Engineer: The target is the ribosomal protein S18 acetylase RimI-like enzyme from Actinomycetes: MVEIRPFQPYDLPGMYRVCLQTGDSGKDATALYRDPDLLAHIYAGPYPVADPGLSFVAVDQQGVLGYIIATADTVAFEHWTEEHWWPGLRARYPLSMAADPGNGTQDWWCVERIHNARPTPDELYDRFPAHLHIDVLPRGQDAGLGRQLMKTLLEALRVRQVPGVHLGVGEGNTGAFAFYQAMGFSVLRPDTWGSTMARTILDV

The starting nanobody, numbered sequentially like the target, is: QLQLVESGGGLVQAGGSMRLSCAASGTISLEWMGWHRQAPGKQRELVAKIFGESITYDDSVKGRFTISRDNTKNTVYLQMNSLKVEDTAVYYCAAATGGPVPKLYWGQGTQVTVSS

Backbone model:
Amino acid sequence: MVEIRPFQPYDLPGMYRVCLQTGDSGKDATALYRDPDLLAHIYAGPYPVADPGLSFVAVDQQGVLGYIIATADTVAFEHWTEEHWWPGLRARYPLSMAADPGNGTQDWWCVERIHNARPTPDELYDRFPAHLHIDVLPRGQDAGLGRQLMKTLLEALRVRQVPGVHLGVGEGNTGAFAFYQAMGFSVLRPDTWGSTMARTILDV
Amino acid sequence: QLQLVESGGGLVQAGGSMRLSCAASGTISLEWMGWHRQAPGKQRELVAKIFGESITYDDSVKGRFTISRDNTKNTVYLQMNSLKVEDTAVYYCAAATGGPVPKLYWGQGTQVTVSS
């Protein structure tokens, strides 16, 4: 039996684990990182803190098996992380830890991202101010949990009168791409690493 | 497939200067580009890198080496001045695509030999 519910602080370790175990374009990234928390510090951790009420977990008897996390306002979120999230991580992960990109792990790139992160203006935020991340472990993928998580978030954004939402999908992740299209997302901006996809929420 | 091609290496006397170039094939935007070097019997070490607008140098080359790039040519440069015998190494260009999971590319390397 799987329950979908709002994120609680005690879910943080499970969310970090799911992020890592899906962090290689949906596949388990545990072997790619020496520090198991590093990926989620970038892509998961700040969301329930910076924008409470827009994070939801799927939970079974084994714990958290999926989540969806978001911010309603990417501009405000990026300013919040620059002030409250990145400074501590930059102290904890000095840039010297990124000196050897060829060592066979991906930690170096996460450290680079932590030190290069900053508020970055983008015209797409006018129409699609929210953004999200969604990850579901394989044991939950056959149960339609992604769709349920997405519908839960989209309703929360609609209640907040958010006009639109965007997300990134990696190159070659054709299953995720097809899923986002089914959820009403369209390619807004292609890129070499993948695509930015977006949809409206308040379209009546 | 993206490929990195280094050029500009060779033999130079101590105190001299040399400029390395590294051209990436195609038109792919590369957010991260850098130079590493490996001296005989030593591990590969960072020399200099550019990530976005941020530039980082190893302490051993600060003030002597300058990294720059030309985004219109997908090319990164390393200007090496006041060369020392200790700078003798194979110099490798490296580059990475952006996004949540980068693709990292390495050049085949170019020899720089500094003679006294």

Analyst: All structures and binding outcomes here are computer predictions, not measurements.

Engineer: The binder's F51, in CDR2, lies against target W109, E112, R113 and N116. Rate F51R: helps, hurts, or neutral?

Analyst: It is predicted to hurt badly. No reliable binding arrangement emerges. Possibly this helical patch needs a neutral ring, and arginine is repelled by target R113.

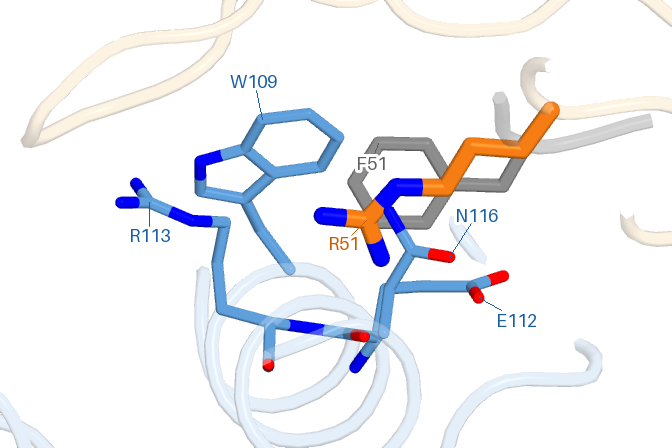
F51R is overlaid on the earlier pose, with the old side chain gray, the new one orange, and target W109, E112, R113 and N116 blue. Throughout, dashed lines are the polar contacts of just the one model drawn; the description keeps to bonds found in a majority of the models.

Engineer: Does F51W, on that same patch, leave affinity intact?

Analyst: No, predicted affinity drops sharply. Tryptophan reaches the same residues, but binder W32 stops packing against target E112. The larger ring may crowd its neighbor.

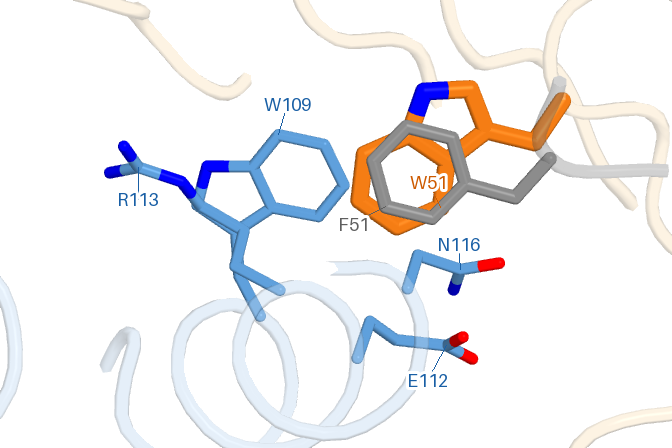
F51W is shown with target W109, E112, R113 and N116.

Engineer: G98 in CDR3 only grazes target W109 and W193. How does G98K change affinity?

Analyst: It probably lowers it greatly. Lysine rests on target W193, and new contacts form elsewhere, but binder G99 loses its backbone hydrogen bond to target W109. The loop may need glycine's flexibility here.

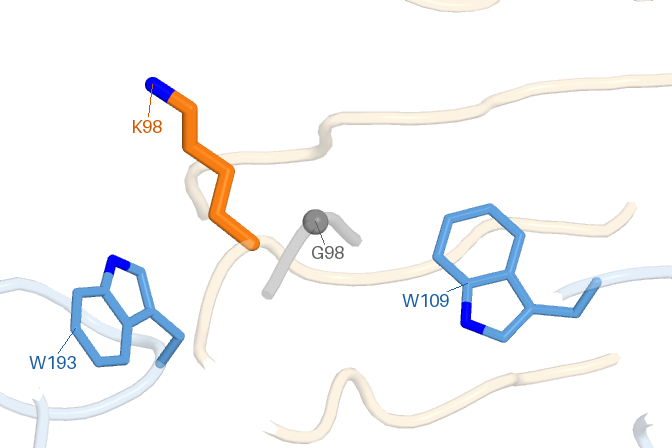
G98K is shown with target W109 and W193.

Engineer: W32 in CDR1 touches target P101, W108, W109 and E112, hydrogen-bonding to the last. True or false: W32Y weakens binding.

Analyst: True, it is predicted to bind less well. Tyrosine keeps only target W108. Binder E31 gains a salt bridge to target R113, apparently too little to offset the smaller ring's lost coverage.

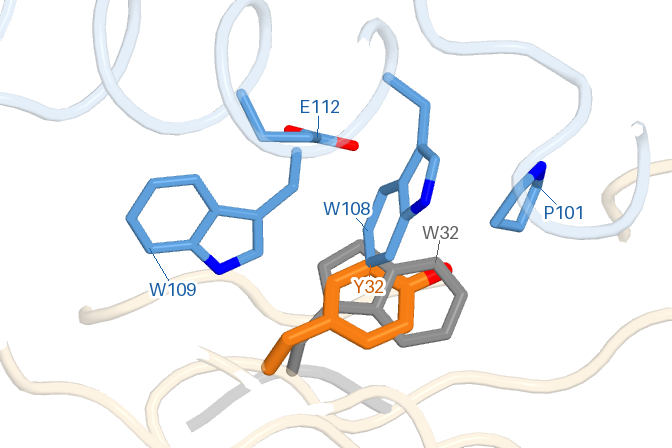
W32Y is shown with target P101, W108, W109 and E112.

Engineer: P102 in CDR3 rests on target W109. Is P102A likely to make the binder stickier?

Analyst: Yes, likely stickier, and this design becomes the current lead. Alanine touches target W108 and W109, and its backbone hydrogen-bonds to Q106, plausibly through the amide hydrogen proline lacks. Binder A96 and V101 now meet target W108 and L32 respectively, and binder P100 gains a backbone bond to target Y33.

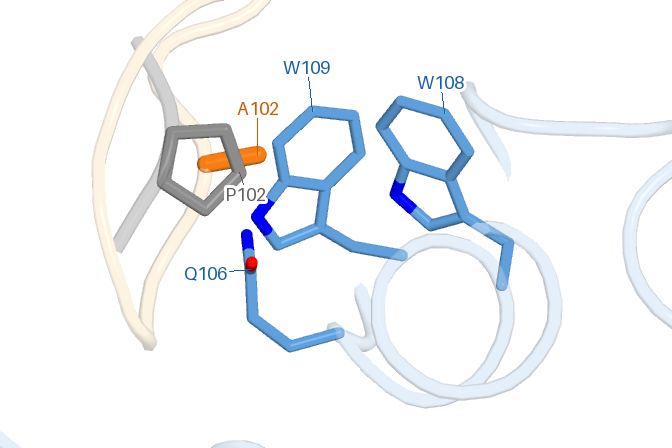
P102A is shown with target Q106, W108 and W109.

Engineer: Consider W32P, replacing the binder ring that spans target P101, W108, W109 and E112. Does it raise, lower, or preserve binding?

Analyst: It lowers predicted binding severely, leaving no dependable model of the complex. Proline removes the aromatic surface and may also distort the backbone.

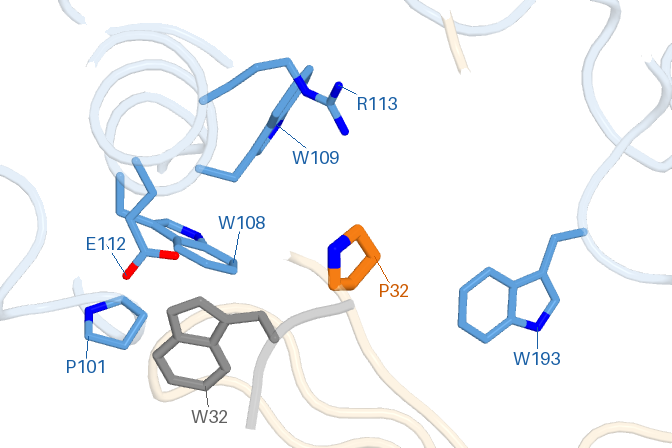
W32P is shown with target residues including P101, W108, W109 and E112.

Engineer: Binder I28 in CDR1 and T97 in CDR3 skim target T192, while binder F51 covers its helical patch. Rate I28N, F51L and T97S together: helps, hurts, or neutral?

Analyst: They hurt considerably in the prediction. N28 settles against target T192 and S97 stays marginal, but L51 misses target R113, and binder W32 loses its packing against target E112. Losing phenylalanine is a plausible cause, though it isn't isolated.

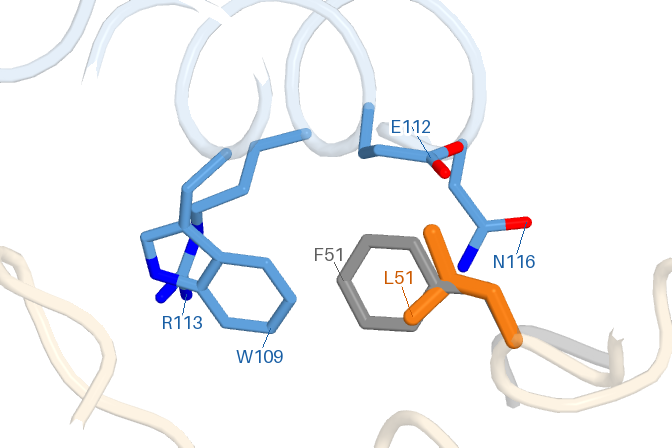
F51L is shown with target W109, E112, R113 and N116.

Engineer: Binder I28 and S29 brush target T192, and binder A102 contacts target Q106, W108 and W109. Do I28L, S29H and A102S leave affinity intact?

Analyst: Yes, predicted affinity is about the same, so the current lead stays. L28 sits closer against target T192, while H29 remains peripheral. S102 keeps the backbone bond to target Q106 and adds a side-chain bond, but loses W108. The gains and losses may cancel.

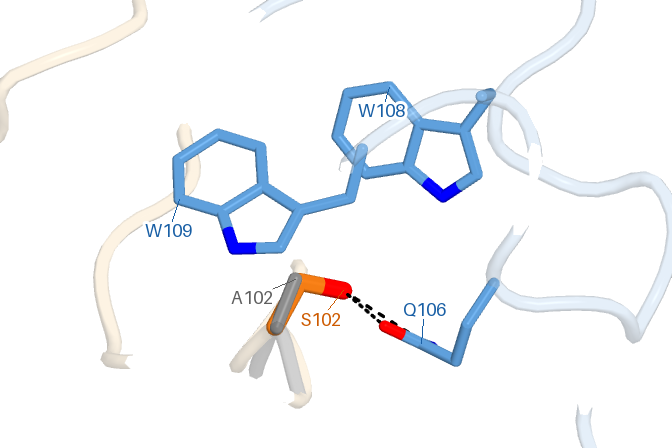
A102S is shown with target Q106, W108 and W109.

Engineer: L104 in CDR3 lies on target P101 and W108, with binder S29 near target T192 and binder F51 on its patch. True or false: with S29Y, F51H and L104N, binding falls below the current lead's.

Analyst: True, it is predicted to fall far below. The binder cannot be placed reliably, so contacts offer no explanation. Making two hydrophobic contact residues more polar could be responsible.

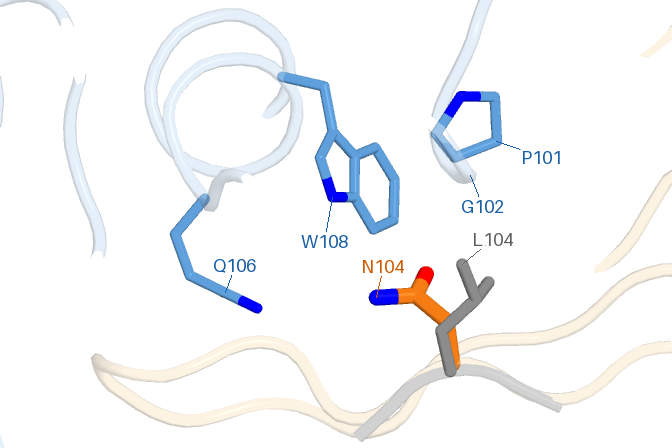
L104N is overlaid on the earlier pose beside target P101, G102, Q106 and W108.

Engineer: V101 in CDR3 touches target L32 and Q106. Is V101K likely to make the binder stickier?

Analyst: No, likely much less sticky. Lysine moves to target Y43, and the loop loses backbone bonds to target Y33 and W109. A hydrophobic residue against target L32 may hold the loop in position.

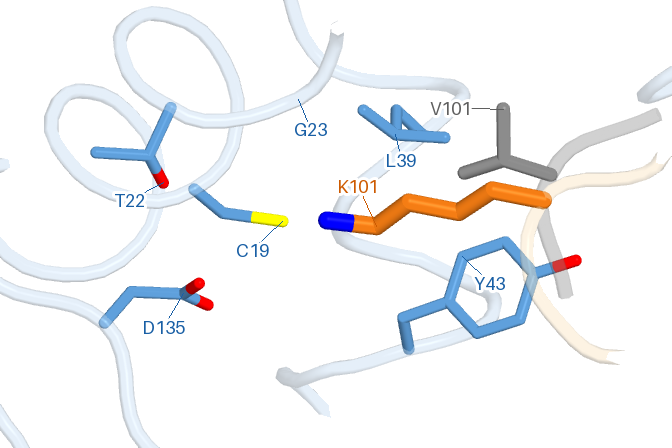
V101K is shown with the old binder overlaid on the new pose, near target G23, L39, Y43 and D135.

Engineer: Consider L104F, where the binder's leucine meets target P101 and W108. Does it raise, lower, or preserve binding?

Analyst: It lowers computed binding steeply. Phenylalanine keeps target W108 but trades P101 for W109, and CDR3 loses its contacts with target L32 and Y33. The bulkier ring seems to displace the loop.

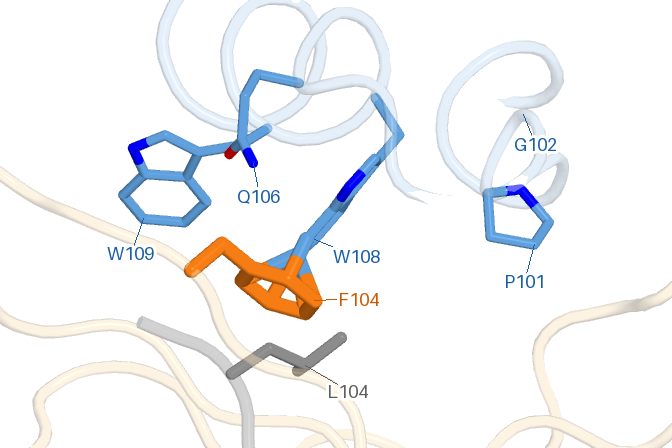
L104F is shown with target P101, G102, Q106, W108 and W109.

Engineer: Binder S29 hardly reaches target T192. Does S29V raise, lower, or preserve binding?

Analyst: It preserves predicted binding and isn't carried forward. Valine makes the same glancing contact, suggesting this edge position contributes little.

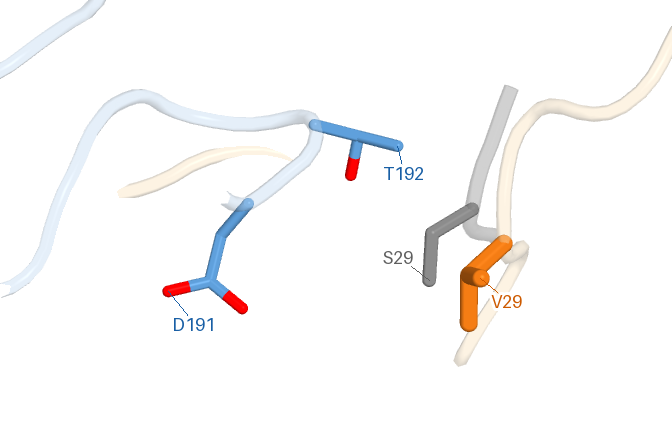
S29V is shown with target D191 and T192.

Engineer: P100 in CDR3 rests on target Y43, with a backbone bond to Y33. Rate P100N: helps, hurts, or neutral?

Analyst: It is predicted to be neutral, so the current lead stands. Asparagine keeps both contacts, touches target L39 and hydrogen-bonds to the backbone of target G23. The contacts don't explain why these additions bring no gain.

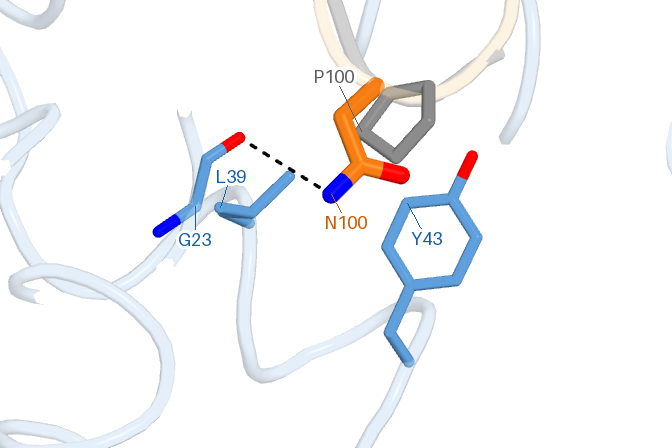
P100N is shown with target G23, L39 and Y43.

Engineer: T56 in CDR2 grazes target L95. Binder P100 meets target Y33 and Y43, and binder L104 meets target P101 and W108. Do T56L, P100R and L104I leave affinity intact?

Analyst: No, predicted affinity drops. L56 lies against target L95 and A98, and R100 forms a salt bridge with target D135. However, binder I104 and H36 lose target P101, binder W32 loses its hydrogen bond, and binder F51 loses target R113. Those losses may outweigh the gains, but no single substitution can be blamed.

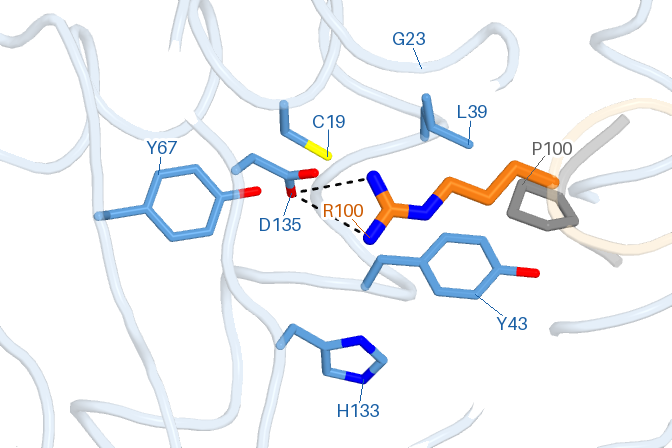
P100R is shown with target residues including L39, Y43 and D135.

Engineer: Binder A102 sits against target W108 and W109 and bonds to Q106. How does A102N change affinity?

Analyst: It probably lowers it. Asparagine retains only target W109, and the loop's bond to target Y33 disappears. Since serine is tolerated alongside other substitutions, this spot seems to suit small side chains.

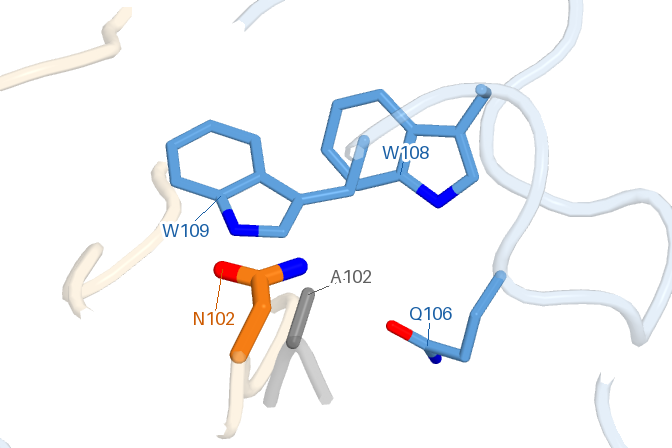
A102N is shown with target Q106, W108 and W109.

Engineer: Binder P100 still contacts target Y33 and Y43. True or false: with P100K, the design no longer binds as well as the current lead.

Analyst: False; it is predicted to bind better and becomes the current lead. Lysine keeps those contacts, reaches target L39 and forms a salt bridge with D135 on a target strand. Binder G98 also gains a backbone bond to target R113. Charge pairing may explain the advantage over asparagine. Arginine makes that bridge too, but its companion substitutions obscure its effect.

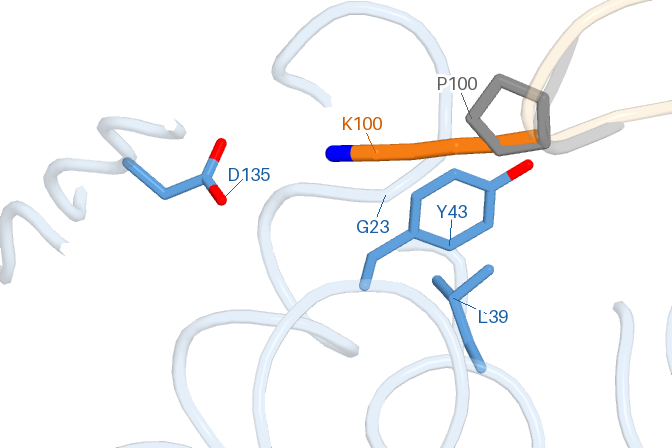
P100K is shown with target G23, L39, Y43 and D135.

Engineer: Binder W32 spans target P101, W108, W109 and E112. Binder T97 skims target W109 and T192, and binder V101 touches target L32 and Q106. Are W32Y, T97Y and V101L likely to make the binder stickier?

Analyst: Yes, likely stickier, and all three are kept. L101 adds target D24 and Y33 to valine's contacts. Y97 stays marginal, Y32 touches only target W108, and binder K100 loses its bond to target Y33. Leucine's wider packing may drive the gain, since W32Y alone is unfavorable in the starting design, but its effect isn't isolated.

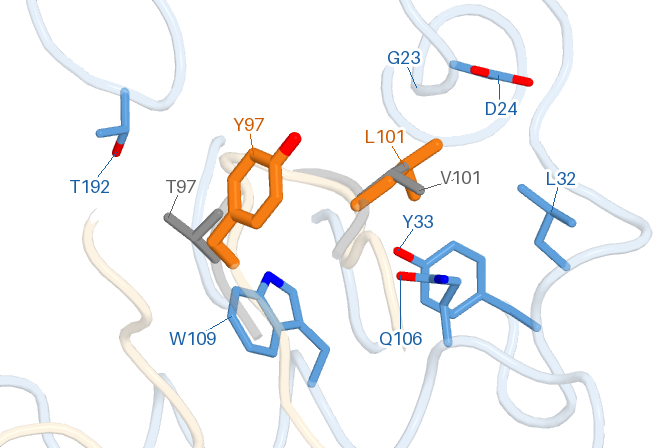
V101L and T97Y are shown with target D24, L32, Y33, Q106, W109 and T192.

Engineer: Which design is best overall?

Analyst: The one carrying W32Y, T97Y, P100K, V101L and P102A, which has a confidently modelled interface and is predicted to bind far better than the start: QLQLVESGGGLVQAGGSMRLSCAASGTISLEYMGWHRQAPGKQRELVAKIFGESITYDDSVKGRFTISRDNTKNTVYLQMNSLKVEDTAVYYCAAAYGGKLAKLYWGQGTQVTVSS

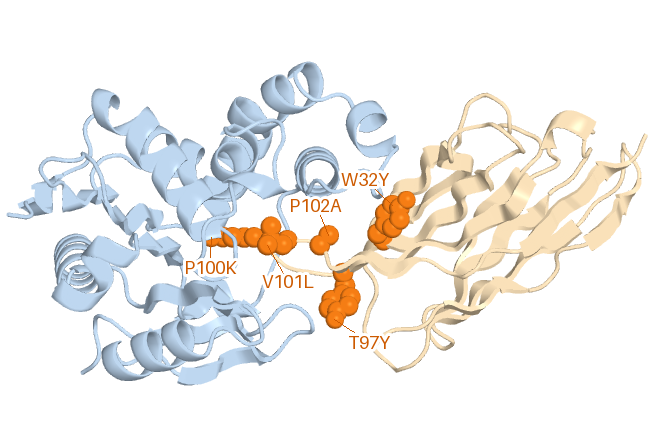
The final complex shows the target in pale blue and the binder in pale orange, with substituted side chains as orange spheres.

Engineer: What does this target want from a binder?

Analyst: The predictions favor a CDR3 fitted closely around the target's helical W108 and W109. On the binder, that means glycines at 98 and 99 for backbone bonds, lysine at 100 reaching target D135, an aliphatic residue at 101 against target L32, a small residue at 102, and leucine at 104 on target P101 and W108.

Outside that loop, they favor binder F51 beside the salt bridge from binder K49 to target E112, and an aromatic residue at binder 32. Binder 29 appears tolerant. The binder changes they disfavor are replacing F51, lysine at 98 or 101, proline at 32, proline or asparagine at 102, and phenylalanine at 104.